Engineer: The target is a MarR family transcriptional regulator from Eubacteriales Family XII. Incertae Sedis: MEPKKEVLNHLLVVMFNQILNIEEKALKKGPYKNLTLGELHVIEAIGYDATLTMSTIATKLDVTVGTLTIAMNNLVKKGYVSRVRSETDRRVVLICLTDLGQEAFMHHSAFHKEMINFTLSVLNPEEGDVLIRALEKMTAYFNQKYLE

The starting nanobody, numbered sequentially like the target, is: QVQLVESGGGLVQAGGSLRLACIASGRTSSLYAMAWFRQAPGKEREFVAAIGLILGFTYYGESVKGRFTISRDNAKNTVYLQMNRLKPEDTAVYFCAAARDYTYDYNDPNEYDFWGQGTQVTVSS

In silico complex, binder last:
């Protein structure tokens, strides 16, 4: 009989790693296998139909603009992202997805939706509600810690 | 620009089996879900089964759970519906549907962008 803390440690480490592995395998099997997971998450942060600054995207991802620049340059080179001039100030450069980037965004969104549907299908409604409340508390704690 | 063509319908005795096929053509790489719906005369369209096209998870209507199986052949862009232990109540036109955006409401016909012409399934007593 394991203590609750040891069981939770096992579940958090193993399940999150399993989810990441499934995500990576799905990416490699799909039409966007020249993307890394990190690049795919940048595409997600830019958004399907948005135009954003580098600083806005970096803040969403909780990384430096310098770190983001490397991934962004690769995404531009691979044809997923474009840089455009601001309509209100031509000196400002904005980031948006190309048609190919929008396709990759939709594929990744569909992957997450399918994964979530499966995860919820193994839970009854009460278990789902408890999981949501627990994850909300953990997320709020981590966000508060990083604000410091 | 996705076209869906159903096949495999027909007349079968109660207790029998049929396998429906839905062949997708056109820009099929943009599809993320496919489903079967059915409609009997004078009734509303009923959800039968759905499959996610990235991970392959499947879902079933309550009236067919345990008797019907949805599956996909990725090499042929084809989705199948294996229908076992058929009942007269299963008599309907069966429609294949496909979606460009996967949604949590996979049993809602309004979430599907493309539809086939339908294939008739008739189950005699």

Analyst: All structures and binding effects here are computed predictions, not measurements.

Engineer: The binder's CDR2 residue Y59 grazes target E114, N117 and F118. In CDR3, D101 forms a salt bridge with target K113, while Y104 rests against K113, I116 and N117. Is combining Y59Q, D101E and Y104E bad news for binding?

Analyst: Yes, the prediction is much worse, with no reliable pose. Replacing an aromatic ring with a charge may spoil packing, but no substitution is tested alone.

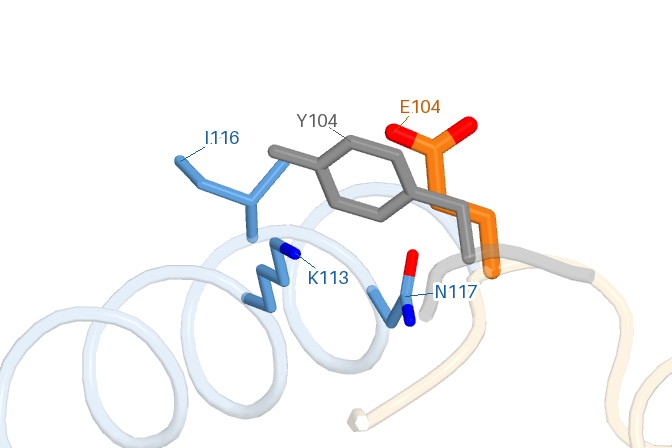
Y104E beside target K113, I116 and N117, with the old side chain gray, the new one orange and target residues blue. The close-ups each come from a single predicted structure, whose polar contacts are dashed; some don't hold up in repeat predictions, and the text doesn't count them.

Engineer: The binder's CDR1 residue Y32 contacts target M106, H107 and A110, hydrogen-bonding to the H107 backbone. In CDR2, G52, like Y59, brushes target E114. Do Y32W, G52S and Y59N reduce affinity?

Analyst: Yes, predicted affinity falls sharply, and the pose is uncertain. Crowding at 32 or 52 is one possibility.

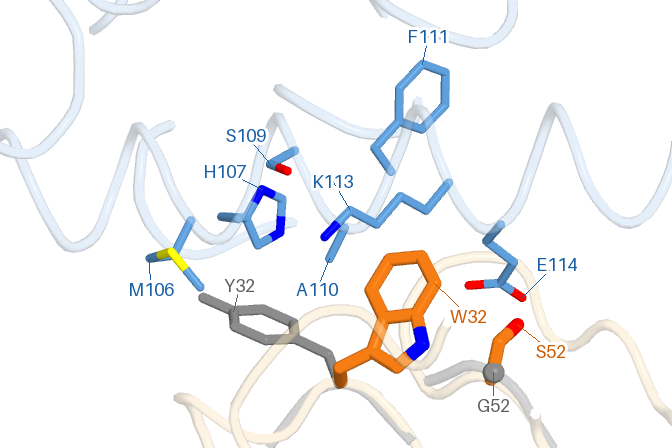
Y32W and G52S overlaid on the baseline pose, near target M106, H107, A110 and E114.

Engineer: Y106 in CDR3 only skims target N117. What does Y106G, together with Y32F and Y59S, do to the strength of the complex?

Analyst: It greatly strengthens the modelled complex, and this mutant becomes the baseline. F32 keeps the ring's packing without the hydrogen bond, while S59 and G106 make no lasting contact. Target N117 gains packing from binder F57 and a backbone hydrogen bond with Y104. Removing peripheral bulk may let the loops settle, though the credit cannot be divided.

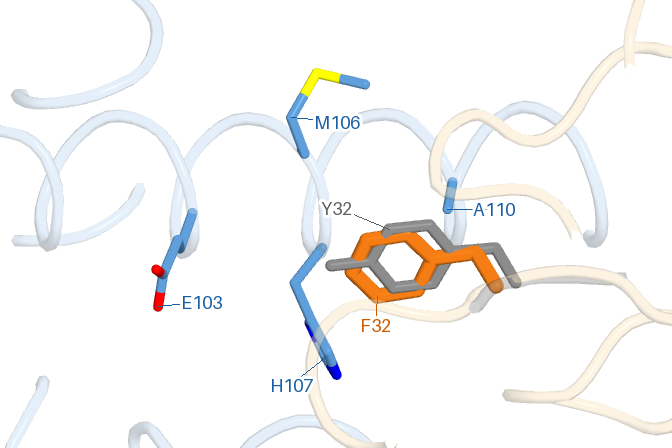
Y32F beside target E103, M106, H107 and A110.

Engineer: R27 in CDR1 pairs with target E103, and G56 in CDR2 makes a backbone hydrogen bond to target E114. Y102 in CDR3 lies against target A110, K113 and E114, hydrogen-bonding to K113 and N117. Is the R27Y, G56L, Y102H mutant stronger than the baseline?

Analyst: No, it is predicted to be far weaker, without a dependable pose. Losing the salt bridge, glycine's flexibility or tyrosine's packing could each contribute.

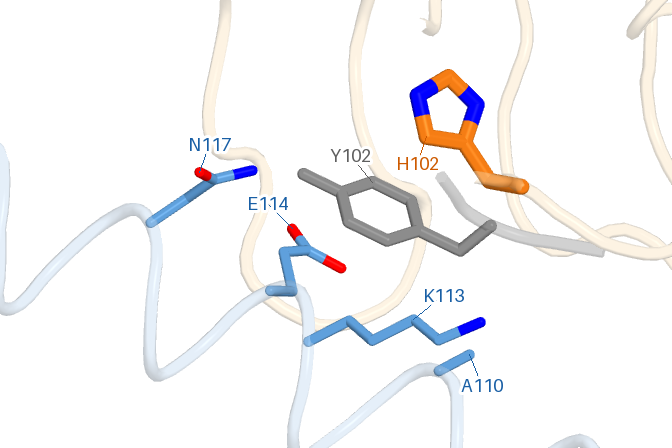
Y102H overlaid on the baseline pose, near target A110, K113, E114 and N117.

Engineer: A99 in CDR3 has no stable contact, while D101 touches target M106 as well as K113. With A99R, D101E and Y102F, should we expect improvement?

Analyst: No, expect a steep decline. Neither R99 nor E101 holds a contact, and F102 still packs but loses the hydrogen bond to target N117. The lost polar contacts may matter, as may arginine's bulk.

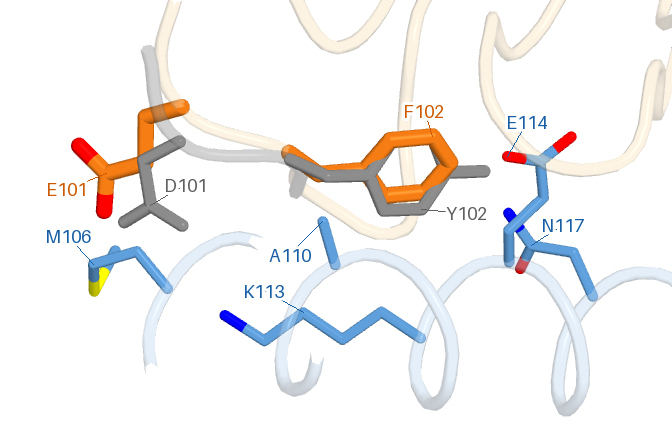
Y102F and D101E near target M106, K113, E114 and N117.

Engineer: Returning to the glycine that brushes target E114, is the binder worse after G52A alone?

Analyst: Yes, computed binding is far worse, and no clear pose emerges. Perhaps even a methyl group is too large, or the loop needs backbone angles that favor glycine.

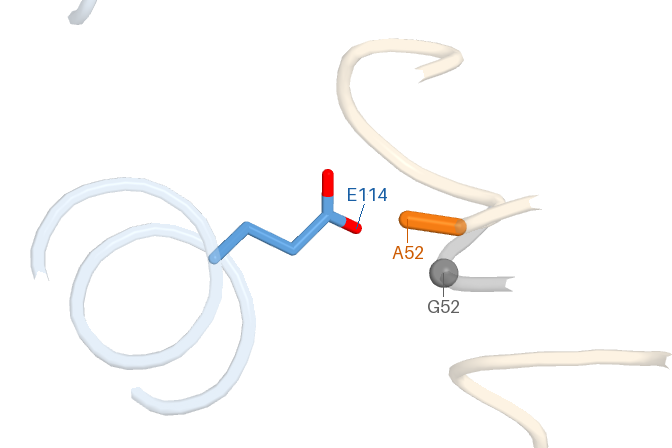
G52A beside target E114.

Engineer: F57 in CDR2 contacts target E114, N117, F118 and S121, with a backbone hydrogen bond to E114. Is F57L bad news?

Analyst: Yes, very bad news in the prediction. L57 retains target E114 and F118 but loses N117 and S121. The pose shifts, adding CDR2 contacts while CDR1 loses target E103, M106 and H107. The ring probably helps orient the binder.

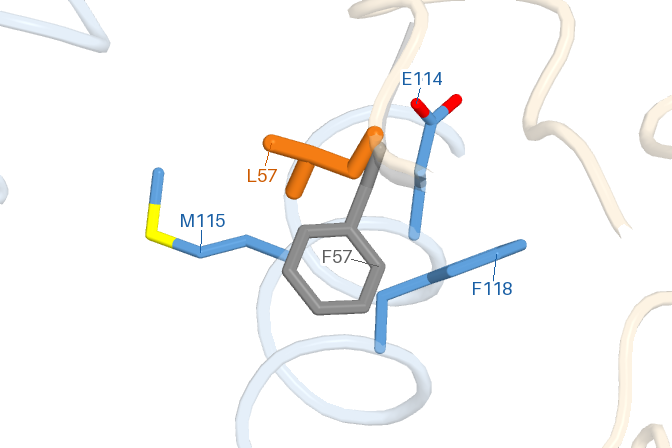
F57L near target E114, M115 and F118, with the old binder overlaid on the new pose.

Engineer: L55 in CDR2 nestles against target F111, E114, M115 and F118, its backbone bonding to E114. Does combining L55F with F57L and Y102R reduce affinity?

Analyst: Yes, predicted affinity drops greatly, with no trustworthy pose. F57L is already harmful alone, so the other two cannot be judged.

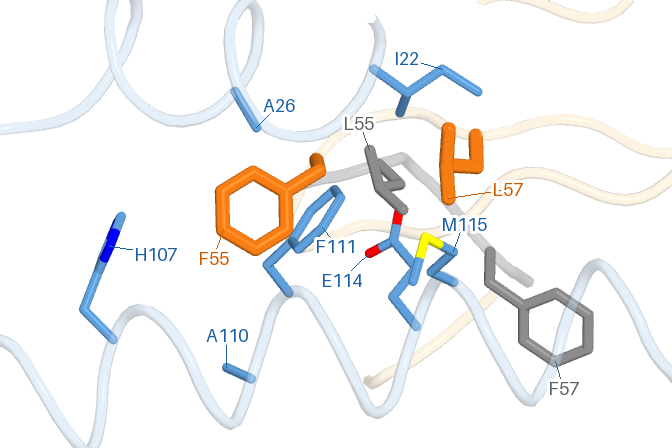
L55F and F57L near target I22, F111, E114 and M115.

Engineer: Binder F32 leans on target M106, H107 and A110. What does F32T do to the complex?

Analyst: It strengthens it in the model, giving a new baseline. T32 touches only target A110, binder S30 gains contact with target E103, and F57 stops packing against target E114. A smaller residue may let CDR1 sit more comfortably, though the contacts do not clearly explain the gain.

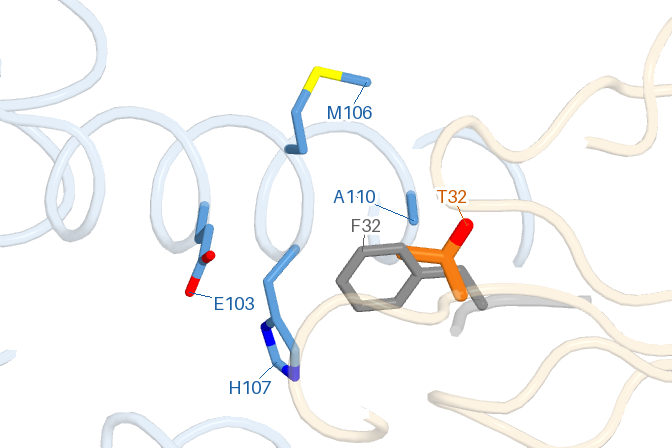
F32T beside target E103, M106, H107 and A110.

Engineer: I54 in CDR2 sits against target H107, A110 and F111, with a backbone hydrogen bond to E114. Is I54R a stronger binder than the baseline?

Analyst: No, it is predicted to be much weaker and cannot be placed reliably. A long, charged side chain probably suits this largely nonpolar patch poorly.

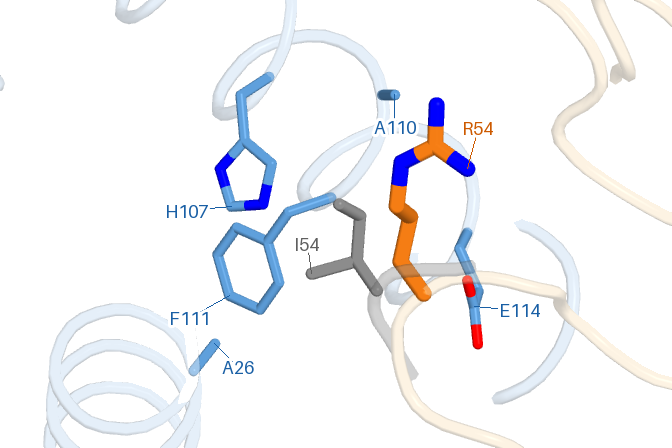
I54R near target H107, A110, F111 and E114.

Engineer: Binder F57 now rests on target N117 and F118, still hydrogen-bonding to E114. Should we expect F57L to improve this baseline?

Analyst: No, expect a decline, though a smaller one than before. L57 keeps those contacts and adds packing against target E114, so the contacts alone do not explain it.

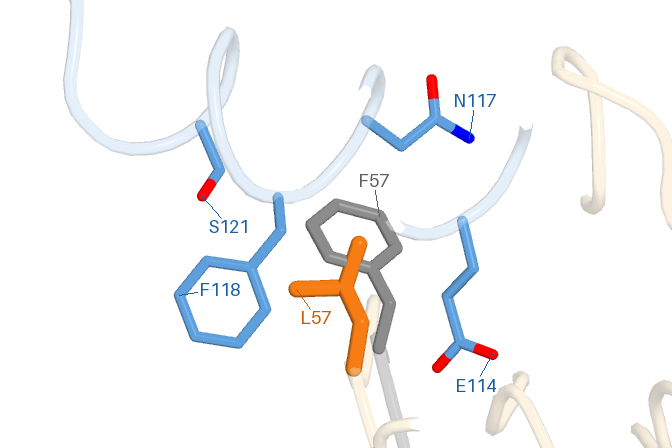
F57L beside target E114, N117, F118 and S121.

Engineer: G52 still only grazes target E114. Is the binder worse after G52Y?

Analyst: Yes, modelled binding is much worse. Y52 reaches target E114 and F118, but binder L55 loses F118, and F57 loses its E114 hydrogen bond and N117 contact. The added ring seems to displace its neighbors.

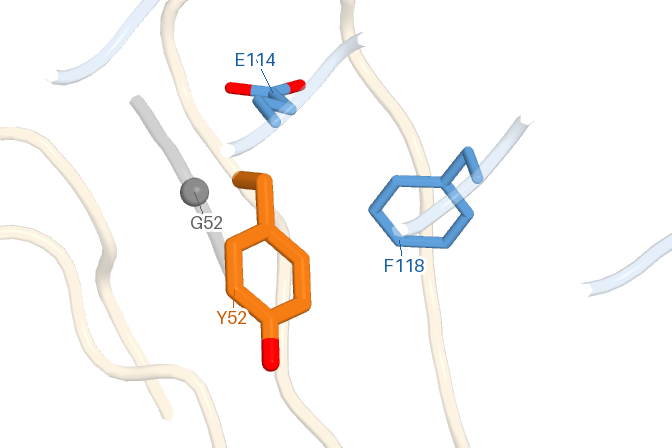
G52Y beside target E114 and F118.

Engineer: Is F57V, which removes the ring lying on target N117 and F118, bad news?

Analyst: Yes, the predicted loss is large. V57 contacts target E114 and F118 but not N117. Binder S30 and L55 lose target E103 and F118 respectively, and Y104 loses its N117 hydrogen bond. Valine may be too short to support the arrangement.

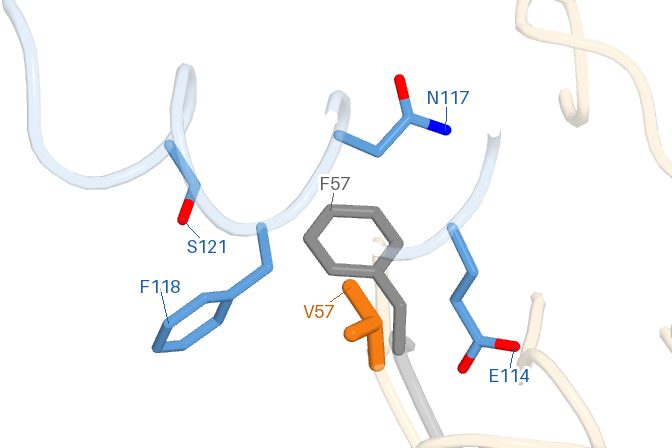
F57V beside target E114, N117, F118 and S121.

Engineer: S29 in CDR1 touches P31 and makes a backbone hydrogen bond with Y32, both in a target loop. D101 still pairs with target K113, while Y104 contacts target K113, I116 and N117. Do S29D, D101E and Y104F reduce affinity?

Analyst: No, predicted affinity holds about steady, and the baseline stays. The loop hydrogen bond and the salt bridge disappear, but all three positions keep their packing, and F104 keeps the backbone bond to target N117. That suggests packing matters more here, unless the effects offset each other.

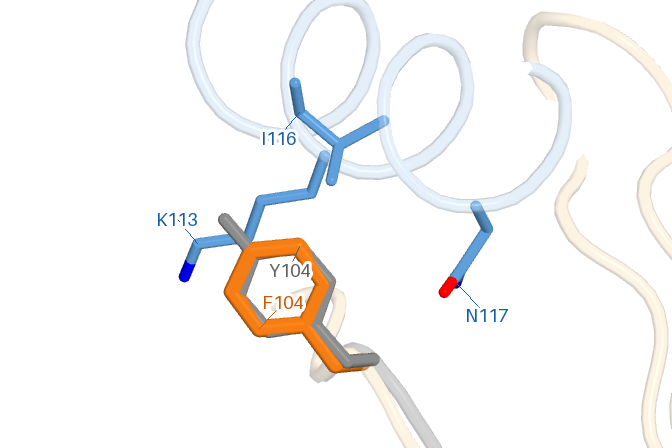
Y104F beside target K113, I116 and N117.

Engineer: Unlike F57, the CDR3 residues G106 and P109 make no persistent target contact. What do F57L, G106Y and P109L do to the complex?

Analyst: They weaken it greatly in the prediction, leaving the pose unresolved. F57L probably contributes, and the CDR3 changes may add to the cost by reshaping that loop.

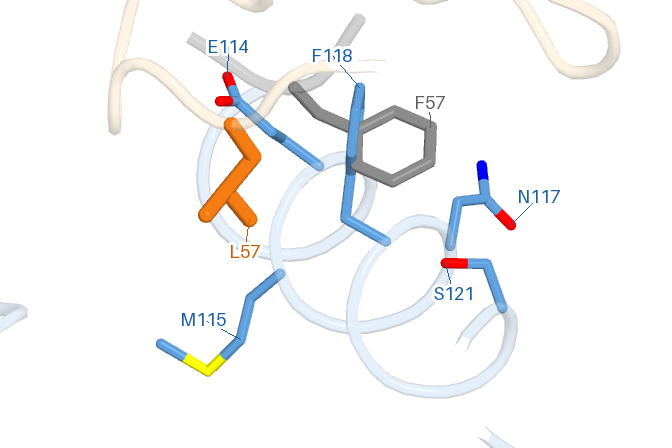
F57L near target E114, M115, N117, F118 and S121.

Engineer: Binder S29 meets the target's P31 loop, G56 bonds to target E114, and D101 contacts target M106 and K113. Is the S29P, G56R, D101G mutant stronger?

Analyst: No, it is computed to be far weaker, with no convincing pose. Each substitution changes backbone freedom, so distorted loops are plausible.

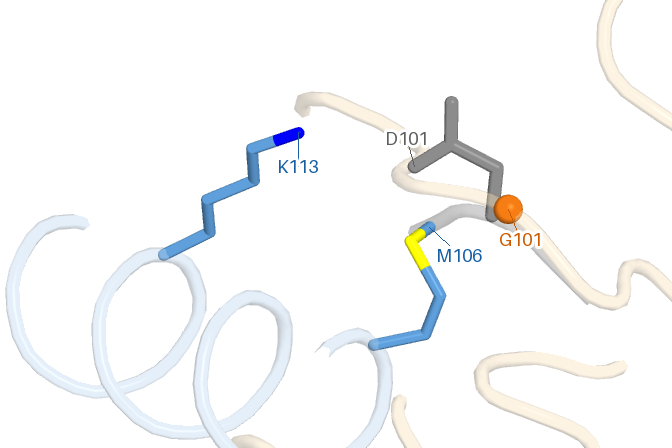
D101G overlaid on the baseline pose, near target M106 and K113.

Engineer: Which design is best overall?

Analyst: The one carrying Y32T, Y59S and Y106G, which has a confidently modelled interface and is predicted to bind far better than the start: QVQLVESGGGLVQAGGSLRLACIASGRTSSLTAMAWFRQAPGKEREFVAAIGLILGFTSYGESVKGRFTISRDNAKNTVYLQMNRLKPEDTAVYFCAAARDYTYDGNDPNEYDFWGQGTQVTVSS

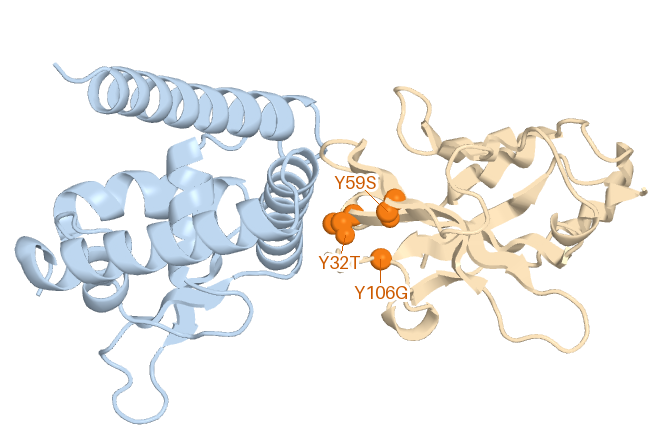
The final complex, with the target pale blue, the binder pale orange and side chains that differ from the start as orange spheres.

Engineer: What does this target want from a binder?

Analyst: The predictions favor a CDR2 whose backbone at 54 to 57 hydrogen-bonds to E114 on the target's helical face, with hydrophobic I54 and L55 against target F111. They prefer phenylalanine at 57, over target N117 and F118, and glycine at 52. In CDR3, Y102 and an aromatic residue at 104 cover target K113 and N117, while the D101 salt bridge appears dispensable in one combination.

At the edges, they favor threonine over phenylalanine at 32 and, on combined evidence only, small residues at 59 and 106. They argue against enlarging 52, putting arginine at 54 or shrinking 57. Replacing G56 also looks risky, though it is never tested alone.